Side-chain swaps in a nanobody modelled against a Flavobacteriales glycosyltransferase 2-like domain-containing protein

The starting design is a 126-residue nanobody (VHH) that lies across a helix and a strand of its target, a glycosyltransferase 2-like domain-containing protein from Flavobacteriales. All structures and outcomes here come from computation, not from experiment.

Target sequence, possibly one domain of the protein: MKISIVTINYNDVSGLERTIKSVQKQTSKDFEHIIIDGGSNDASKELIEKNKSRFSYNISEPDQGVYDAMNKGIKKANGDYLLF

Starting design: QVQLVESGGGPVEAGGSLRLSCAASGRTSSIAFMAWFRQAPGKEREFLSVLHWSLGASSIADSVKGRFTMSRDPAKITVYLQMNGLKPEDTAVYYCAAASSGLLKIRGLEESFGDWGQGTQVTVSS

Predicted starting complex, target first:
């Protein structure tokens, strides 16, 4: 069983950091982590770049709100299950 | 258990619009996702849209993107499917579904949904 963890972020670098650390602490290796950033203008882009090797996919670009971000994450998922 | 009641279906002419509603009751605090599916005569059930309840985020199937949108009213614990530019091919029974798990199965997505409405008929005439 492989889980695709999709993290949607917009201008919440502290929440993003907590999520990245939480996923990193998981003992299971049967997951991928996908980051969809909505074109943040806080330090989120720098945080994503710093941790880029941990993600199977990441993107930072303006979107049409949360709806667009969810679609982007689903299209990139390669697991058996999605977790948001 | 969550009880789901769909409404808003009926006959409509091609090119027309309908707005479907699905009201949830029961153990609604357990809802993680709500979704719309449809089943046309002689066909398998088709996924249309899913909404992440706490985030208010939704995703819509490519086949209806640009014509259908999903939304919610959290005060009424209700989701909607706005259907524009309706075609005879959209004729189907439309189902609302709810999932209590934060995990959605990618293959066989409908298996992630444990609570289903009775469905509402949409008939699009040419």
């Amino acid at each position: 069983m492989k889980i695709s963890i999709v993290t949607i972020n917009y201008n919440d670098v502290s929440g993003l950091e907590r999520t990245i650390k939480s996923v990193q602490k998981q003992t299971s290796k049967d997951f991928e982590h996908i980051i969809i950033d909505g074109g943040s203008n806080d330090a989120s882009k720098e945080l994503i770049e710093k941790n880029k090797s941990r993600f199977s996919y990441n993107i930072s670009e303006p979107d049409q709100g949360v709806y667009d971000a969810m679609n982007k994450g689903i299209k990139k998922a390669n697991g058996d299950y999605l977790l948001f | 258990q969550v009880q789901l009641v769909e409404s808003g279906g009926g006959p409509v002419e091609a090119g027309g619009s309908l707005r479907l509603s699905c009201a949830a009751s029961g153990r609604t605090s357990s809802i993680a996702f709500m979704a719309w599916f449809r089943q046309a005569p002689g066909k398998e059930r088709e996924f249309l849209s899913v909404l992440h309840w706490s985030l208010g985020a939704s995703s819509i199937a490519d086949s209806v993107k640009g014509r259908f949108t999903m939304s919610r009213d959290p005060a009424k614990i209700t989701v909607y499917l706005q259907m524009n530019g309706l075609k005879p091919e959209d004729t189907a029974v439309y189902y609302c579904a709810a999932a209590s798990s934060g995990l959605l199965k990618i293959r066989g997505l409908e298996e992630s949904f444990g609570d289903w409405g009775q469905g509402t008929q949409v008939t699009v005439s040419s």

Numbering runs sequentially along each chain, without an antibody scheme. The binder's CDR2 sits against target V66 and the helix bearing Y67, M70 and N71, while framework D62 forms a salt bridge with target K75. CDR3 follows the target's Y81–L83 strand and the loop before it, making two backbone hydrogen bonds. Binder F33 and H52 meet target F84. Each step makes one swap in the working design, the best-ranked sequence up to that point.

The S59F variant is predicted to be a worse binder than the starting design. In CDR2, S59 rests against target M70 and N71 and hydrogen-bonds to N71. Phenylalanine replaces the hydroxyl with a bulky ring that probably fits poorly against the helix, and the variant cannot be placed reliably. S59 stays.

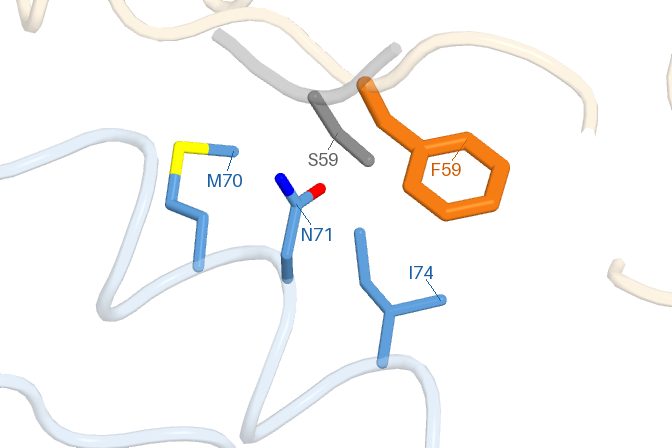
S59F beside target M70, N71 and I74, with the old side chain in gray, the new one in orange and target residues in blue. In every panel, a dashed line is a polar contact in that particular model; some don't hold up in repeat predictions, and the text doesn't count them.

As a result of I106Y, predicted affinity decreases. I106, in CDR3, nestles against target G79, D80, Y81 and L82, and its backbone hydrogen-bonds to that of D80. The tyrosine variant has no dependable binding geometry. Its longer, rigid side chain may not suit the space isoleucine fills, and it is dropped.

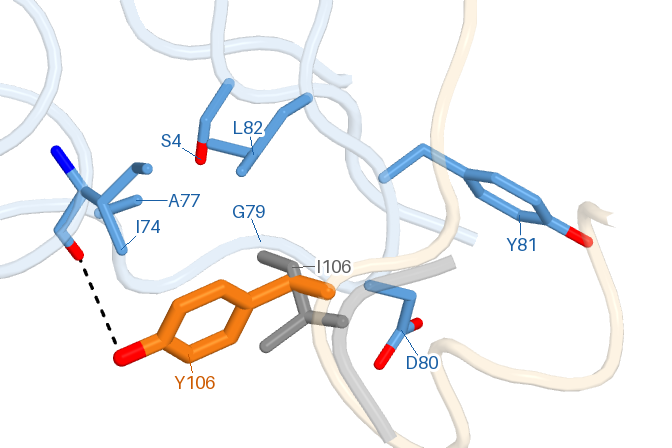
I106Y with target S4, I74, A77 and G79 through L82.

Grafting S58M onto the working design improves its modelled grip on the target. Serine at this CDR2 position touches only target Y67, whereas methionine reaches V66 as well, plausibly because a flexible, nonpolar chain can cover both. Nearby, binder A57 loses contact with V66, and two framework residues gain backbone hydrogen bonds: I60 to target N71, and the binder's own M70 to target Y67. These shifts may contribute too. S58M is carried forward.

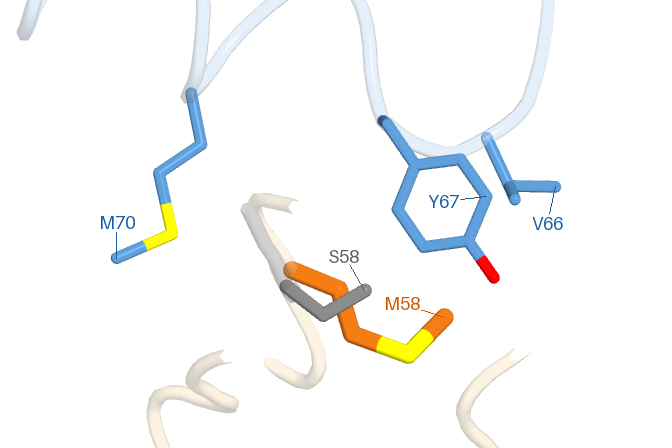
S58M with target V66, Y67 and M70.

With H52L on the binder, computed affinity falls sharply relative to the working design. H52, in CDR2, lies against target F84, and the leucine variant yields no trustworthy complex. Histidine's flat, polar ring may meet the phenyl ring, or support its own loop, in a way that a branched aliphatic chain cannot. H52 is retained.

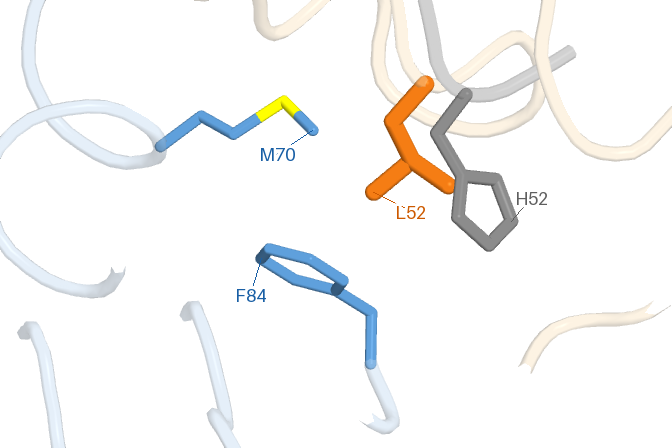
H52L with target M70 and F84.

Introduced into the working design, G102I produces a predicted gain in binding. Glycine at this CDR3 position only grazes target L82, L83 and F84, while isoleucine settles against L83. The likely benefit is a hydrophobic contact where there was no side chain, perhaps with some stiffening of the loop. G102I joins S58M in the working design.

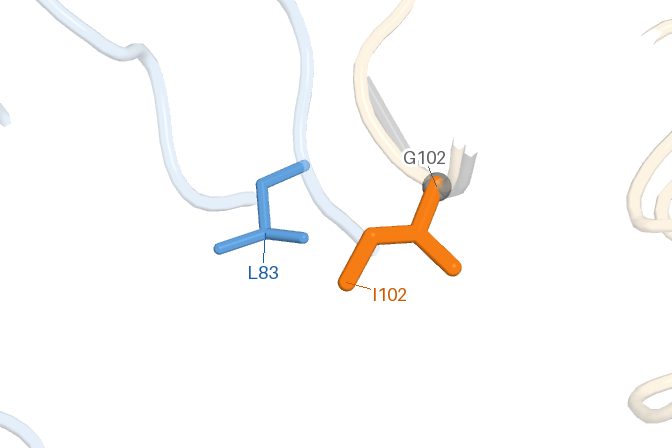
G102I next to target L83.

The binder bearing I106K is expected to stick to the target far worse than the working design. Isoleucine's contacts with target G79 through L82 give way to an uncertain placement. Although acidic D80 is close, its hydrogen bond with I106 runs through the backbone, and lysine probably brings charge into a spot better filled by hydrocarbon. The swap is discarded.

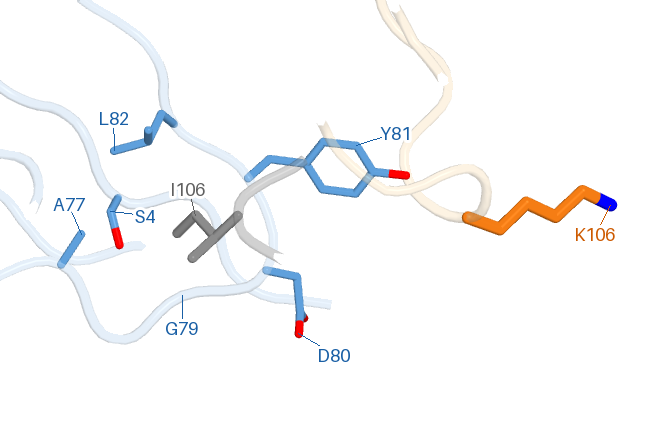
I106K, laid onto the earlier design's pose, with target S4, A77 and G79 through L82.

The L103W variant is predicted to be a much worse binder than the working design. L103, in CDR3, sits against a hydrophobic patch of target I3, Y81 and L83. Tryptophan touches the same residues, so the contacts alone do not explain the loss, though the larger ring may be awkward to accommodate. Leucine stays.

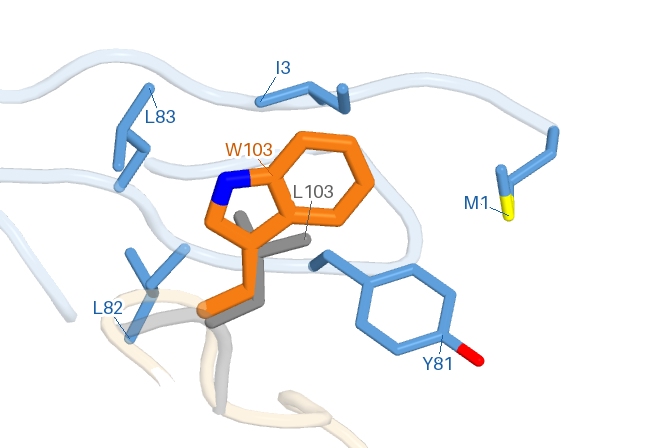
L103W with target M1, I3, Y81, L82 and L83.

As a result of S59T, predicted affinity drops steeply. In the working design, S59 touches target M70 and hydrogen-bonds to N71. Threonine keeps a hydroxyl, yet the variant finds no convincing position on the target. Together with S59F, this suggests a space so tight that even an added methyl group is costly. The swap is not kept.

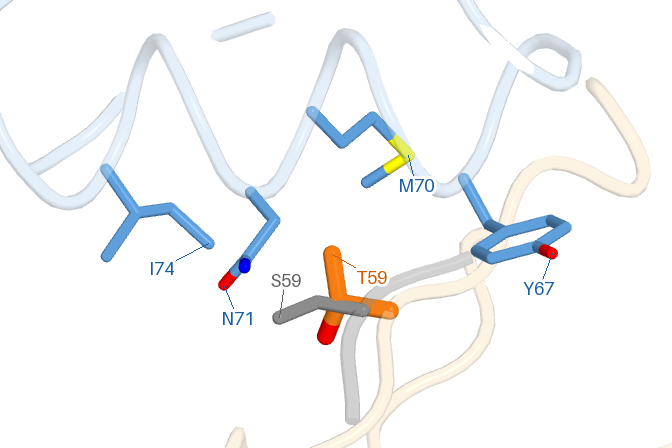
S59T with target Y67, M70, N71 and I74.

Grafting I106V onto the working design loosens its modelled grip. Valine preserves the backbone hydrogen bond to target D80 and the contacts with D80, Y81 and L82, but no longer reaches G79. One carbon smaller, it seems to underfill the site. Given the tyrosine and lysine results, both size and nonpolar character appear to matter, and I106 remains.

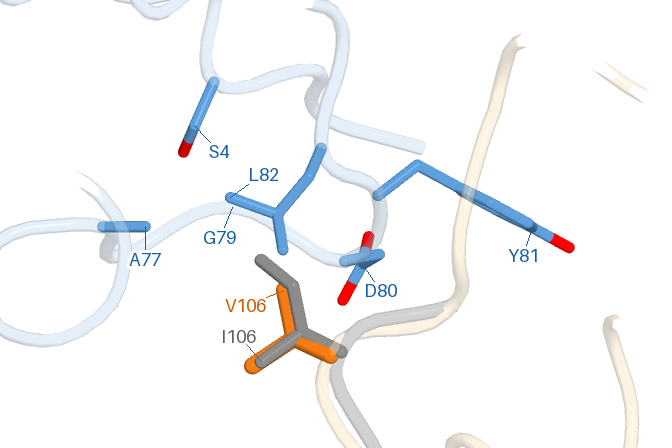
I106V with target S4, A77 and G79 through L82.

With L104I on the binder, computed affinity is greatly reduced. L104, in CDR3, forms a backbone-to-backbone hydrogen bond with target L82, and the isoleucine variant cannot be docked with any certainty. Either residue could make that bond, so the contact does not account for the result. Branching nearer the backbone might disturb the loop's shape. L104 is kept.

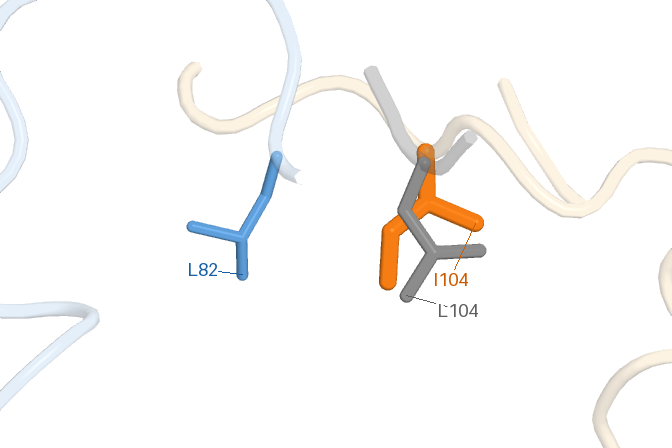
L104I next to target L82.

Introduced into the working design, S59Y produces a large predicted loss in binding. Serine's contact with target M70 and hydrogen bond to N71 are replaced by an ill-defined arrangement. Tyrosine has a hydroxyl, but at the far end of a ring. As with phenylalanine and threonine, excess bulk is the likely problem, and serine stays.

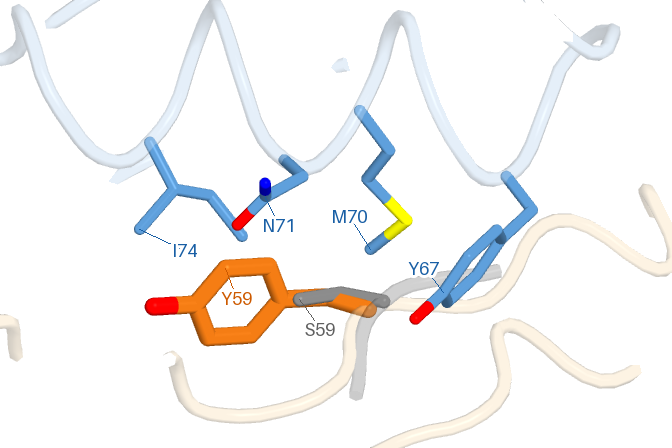
S59Y with target Y67, M70, N71 and I74.

The binder bearing L103V is expected to hold the target much less well than the working design. Leucine spans target I3, Y81 and L83, while the valine variant has no reliable placement. Valine may be too short to cover the patch, and since tryptophan also loses, hydrophobicity alone appears insufficient. The swap is set aside.

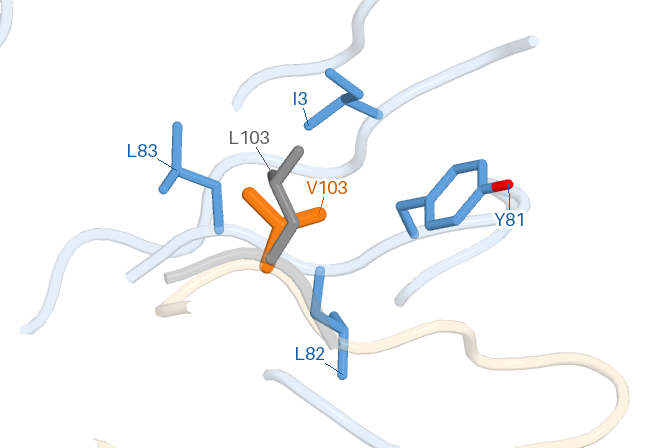
L103V with target I3, Y81, L82 and L83.

The L55F variant is predicted to be a far weaker binder than the working design. L55, in CDR2, only brushes target F84. Phenylalanine could in principle add ring-to-ring contact, but the modelled complex becomes unreliable. So slight an original contact does not explain so large a loss. L55 is retained.

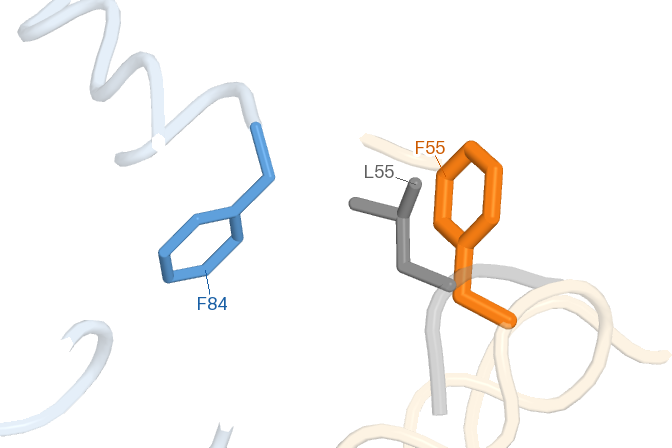
L55F next to target F84.

As a result of V50M, predicted affinity increases. Valine at this CDR2 position hardly reaches target M70, whereas the longer methionine lies against it, probably closing a nonpolar gap beside the helix. Binder R107, in CDR3, also gains a salt bridge with target D80, which may supply part of the benefit. V50M is carried forward with S58M and G102I.

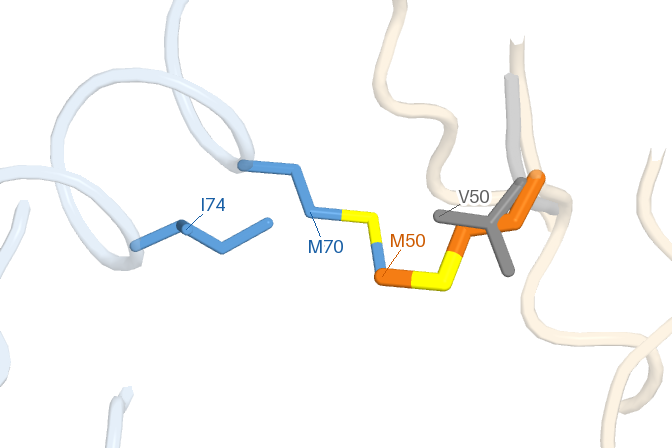
V50M with target M70 and I74.

Grafting L103Q onto the working design greatly loosens its modelled grip. Glutamine is close to leucine in size, but offers a polar amide to target I3, Y81 and L83, and the variant's position is left unresolved. Alongside tryptophan and valine, this suggests that the patch needs both leucine's shape and its nonpolar surface. L103 stays.

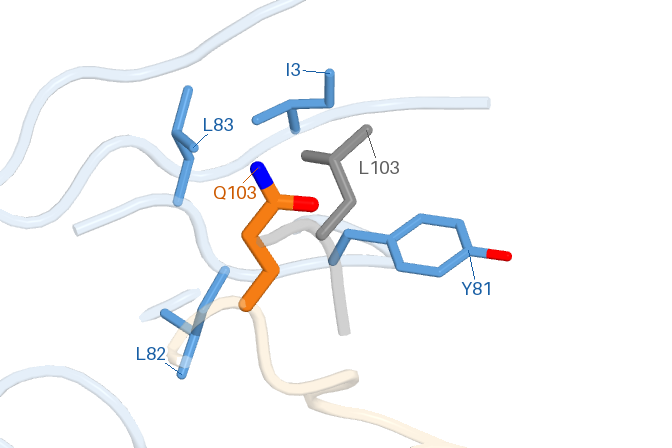
L103Q with target I3, Y81, L82 and L83.

With L104R on the binder, computed affinity falls far below that of the working design. Leucine's backbone bonds to target L82, while the arginine variant has no credible bound arrangement. A long, charged side chain may unsettle this stretch of CDR3, though the contacts give no direct evidence for that. The swap is dropped.

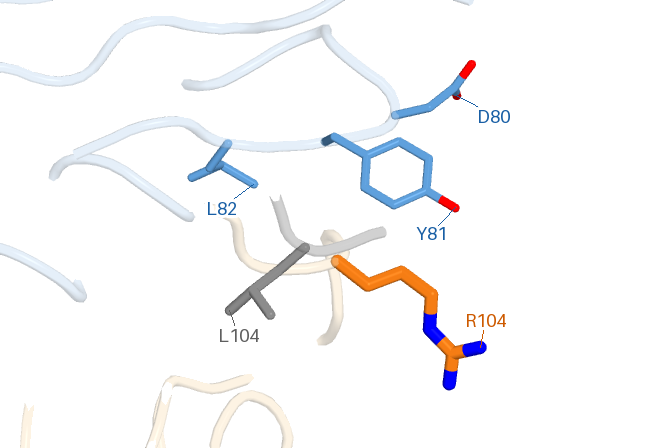
L104R with target D80, Y81 and L82.

Introduced into the working design, L104W produces a large predicted loss in binding. Again the model gives no dependable complex in which to look for the backbone bond to target L82. With isoleucine, arginine and tryptophan all losing, leucine may be needed to shape the loop that presents this bond, although that remains an inference. L104 is left in place.

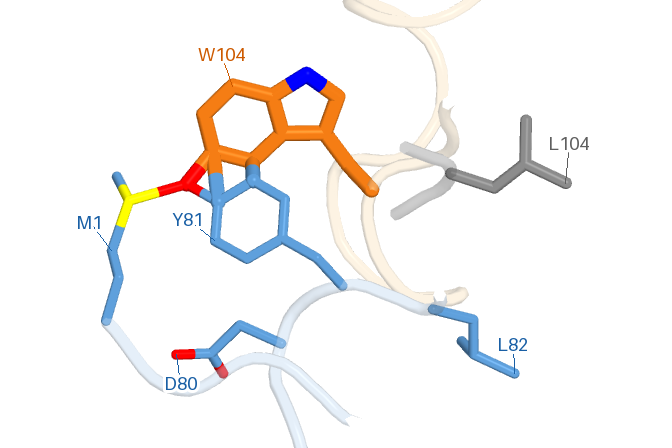
L104W with target M1, D80, Y81 and L82.

The best design overall carries V50M+S58M+G102I. It is predicted to bind far better than the starting design, and its interface is modelled with confidence.

Final design: QVQLVESGGGPVEAGGSLRLSCAASGRTSSIAFMAWFRQAPGKEREFLSMLHWSLGAMSIADSVKGRFTMSRDPAKITVYLQMNGLKPEDTAVYYCAAASSILLKIRGLEESFGDWGQGTQVTVSS

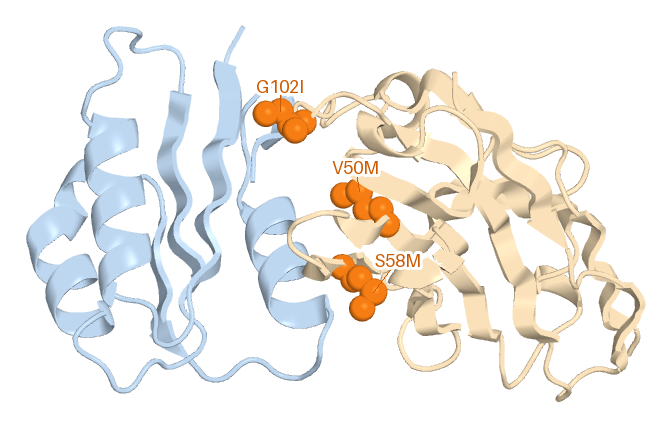
The whole final complex, with the target in pale blue, the binder in pale orange and side chains that differ from the start as orange spheres.

Against this target, the predictions favor added nonpolar reach where side chains are short and contact is sparse: methionine at binder position 50 against target M70, methionine at 58 across target V66 and Y67, and isoleucine at 102 against target L83. Along the helix they favor a small serine at 59, hydrogen-bonded to target N71, and beside target F84 they favor histidine at 52. Along the strand they favor leucine at 103 on the target's I3, Y81 and L83 patch, with leucine at 104 and isoleucine at 106 making backbone bonds to target L82 and D80. Salt bridges from binder D62 to target K75 and from binder R107 to target D80 flank this interface, though neither is tested directly.

The predictions disfavor extra bulk at binder position 59, aromatic replacements at 55, 103, 104 and 106, polar or charged side chains at 103, 104 and 106, and shortening to valine at 103 or 106. At these closely fitted positions, even swaps as conservative as S59T and L104I carry a large predicted cost.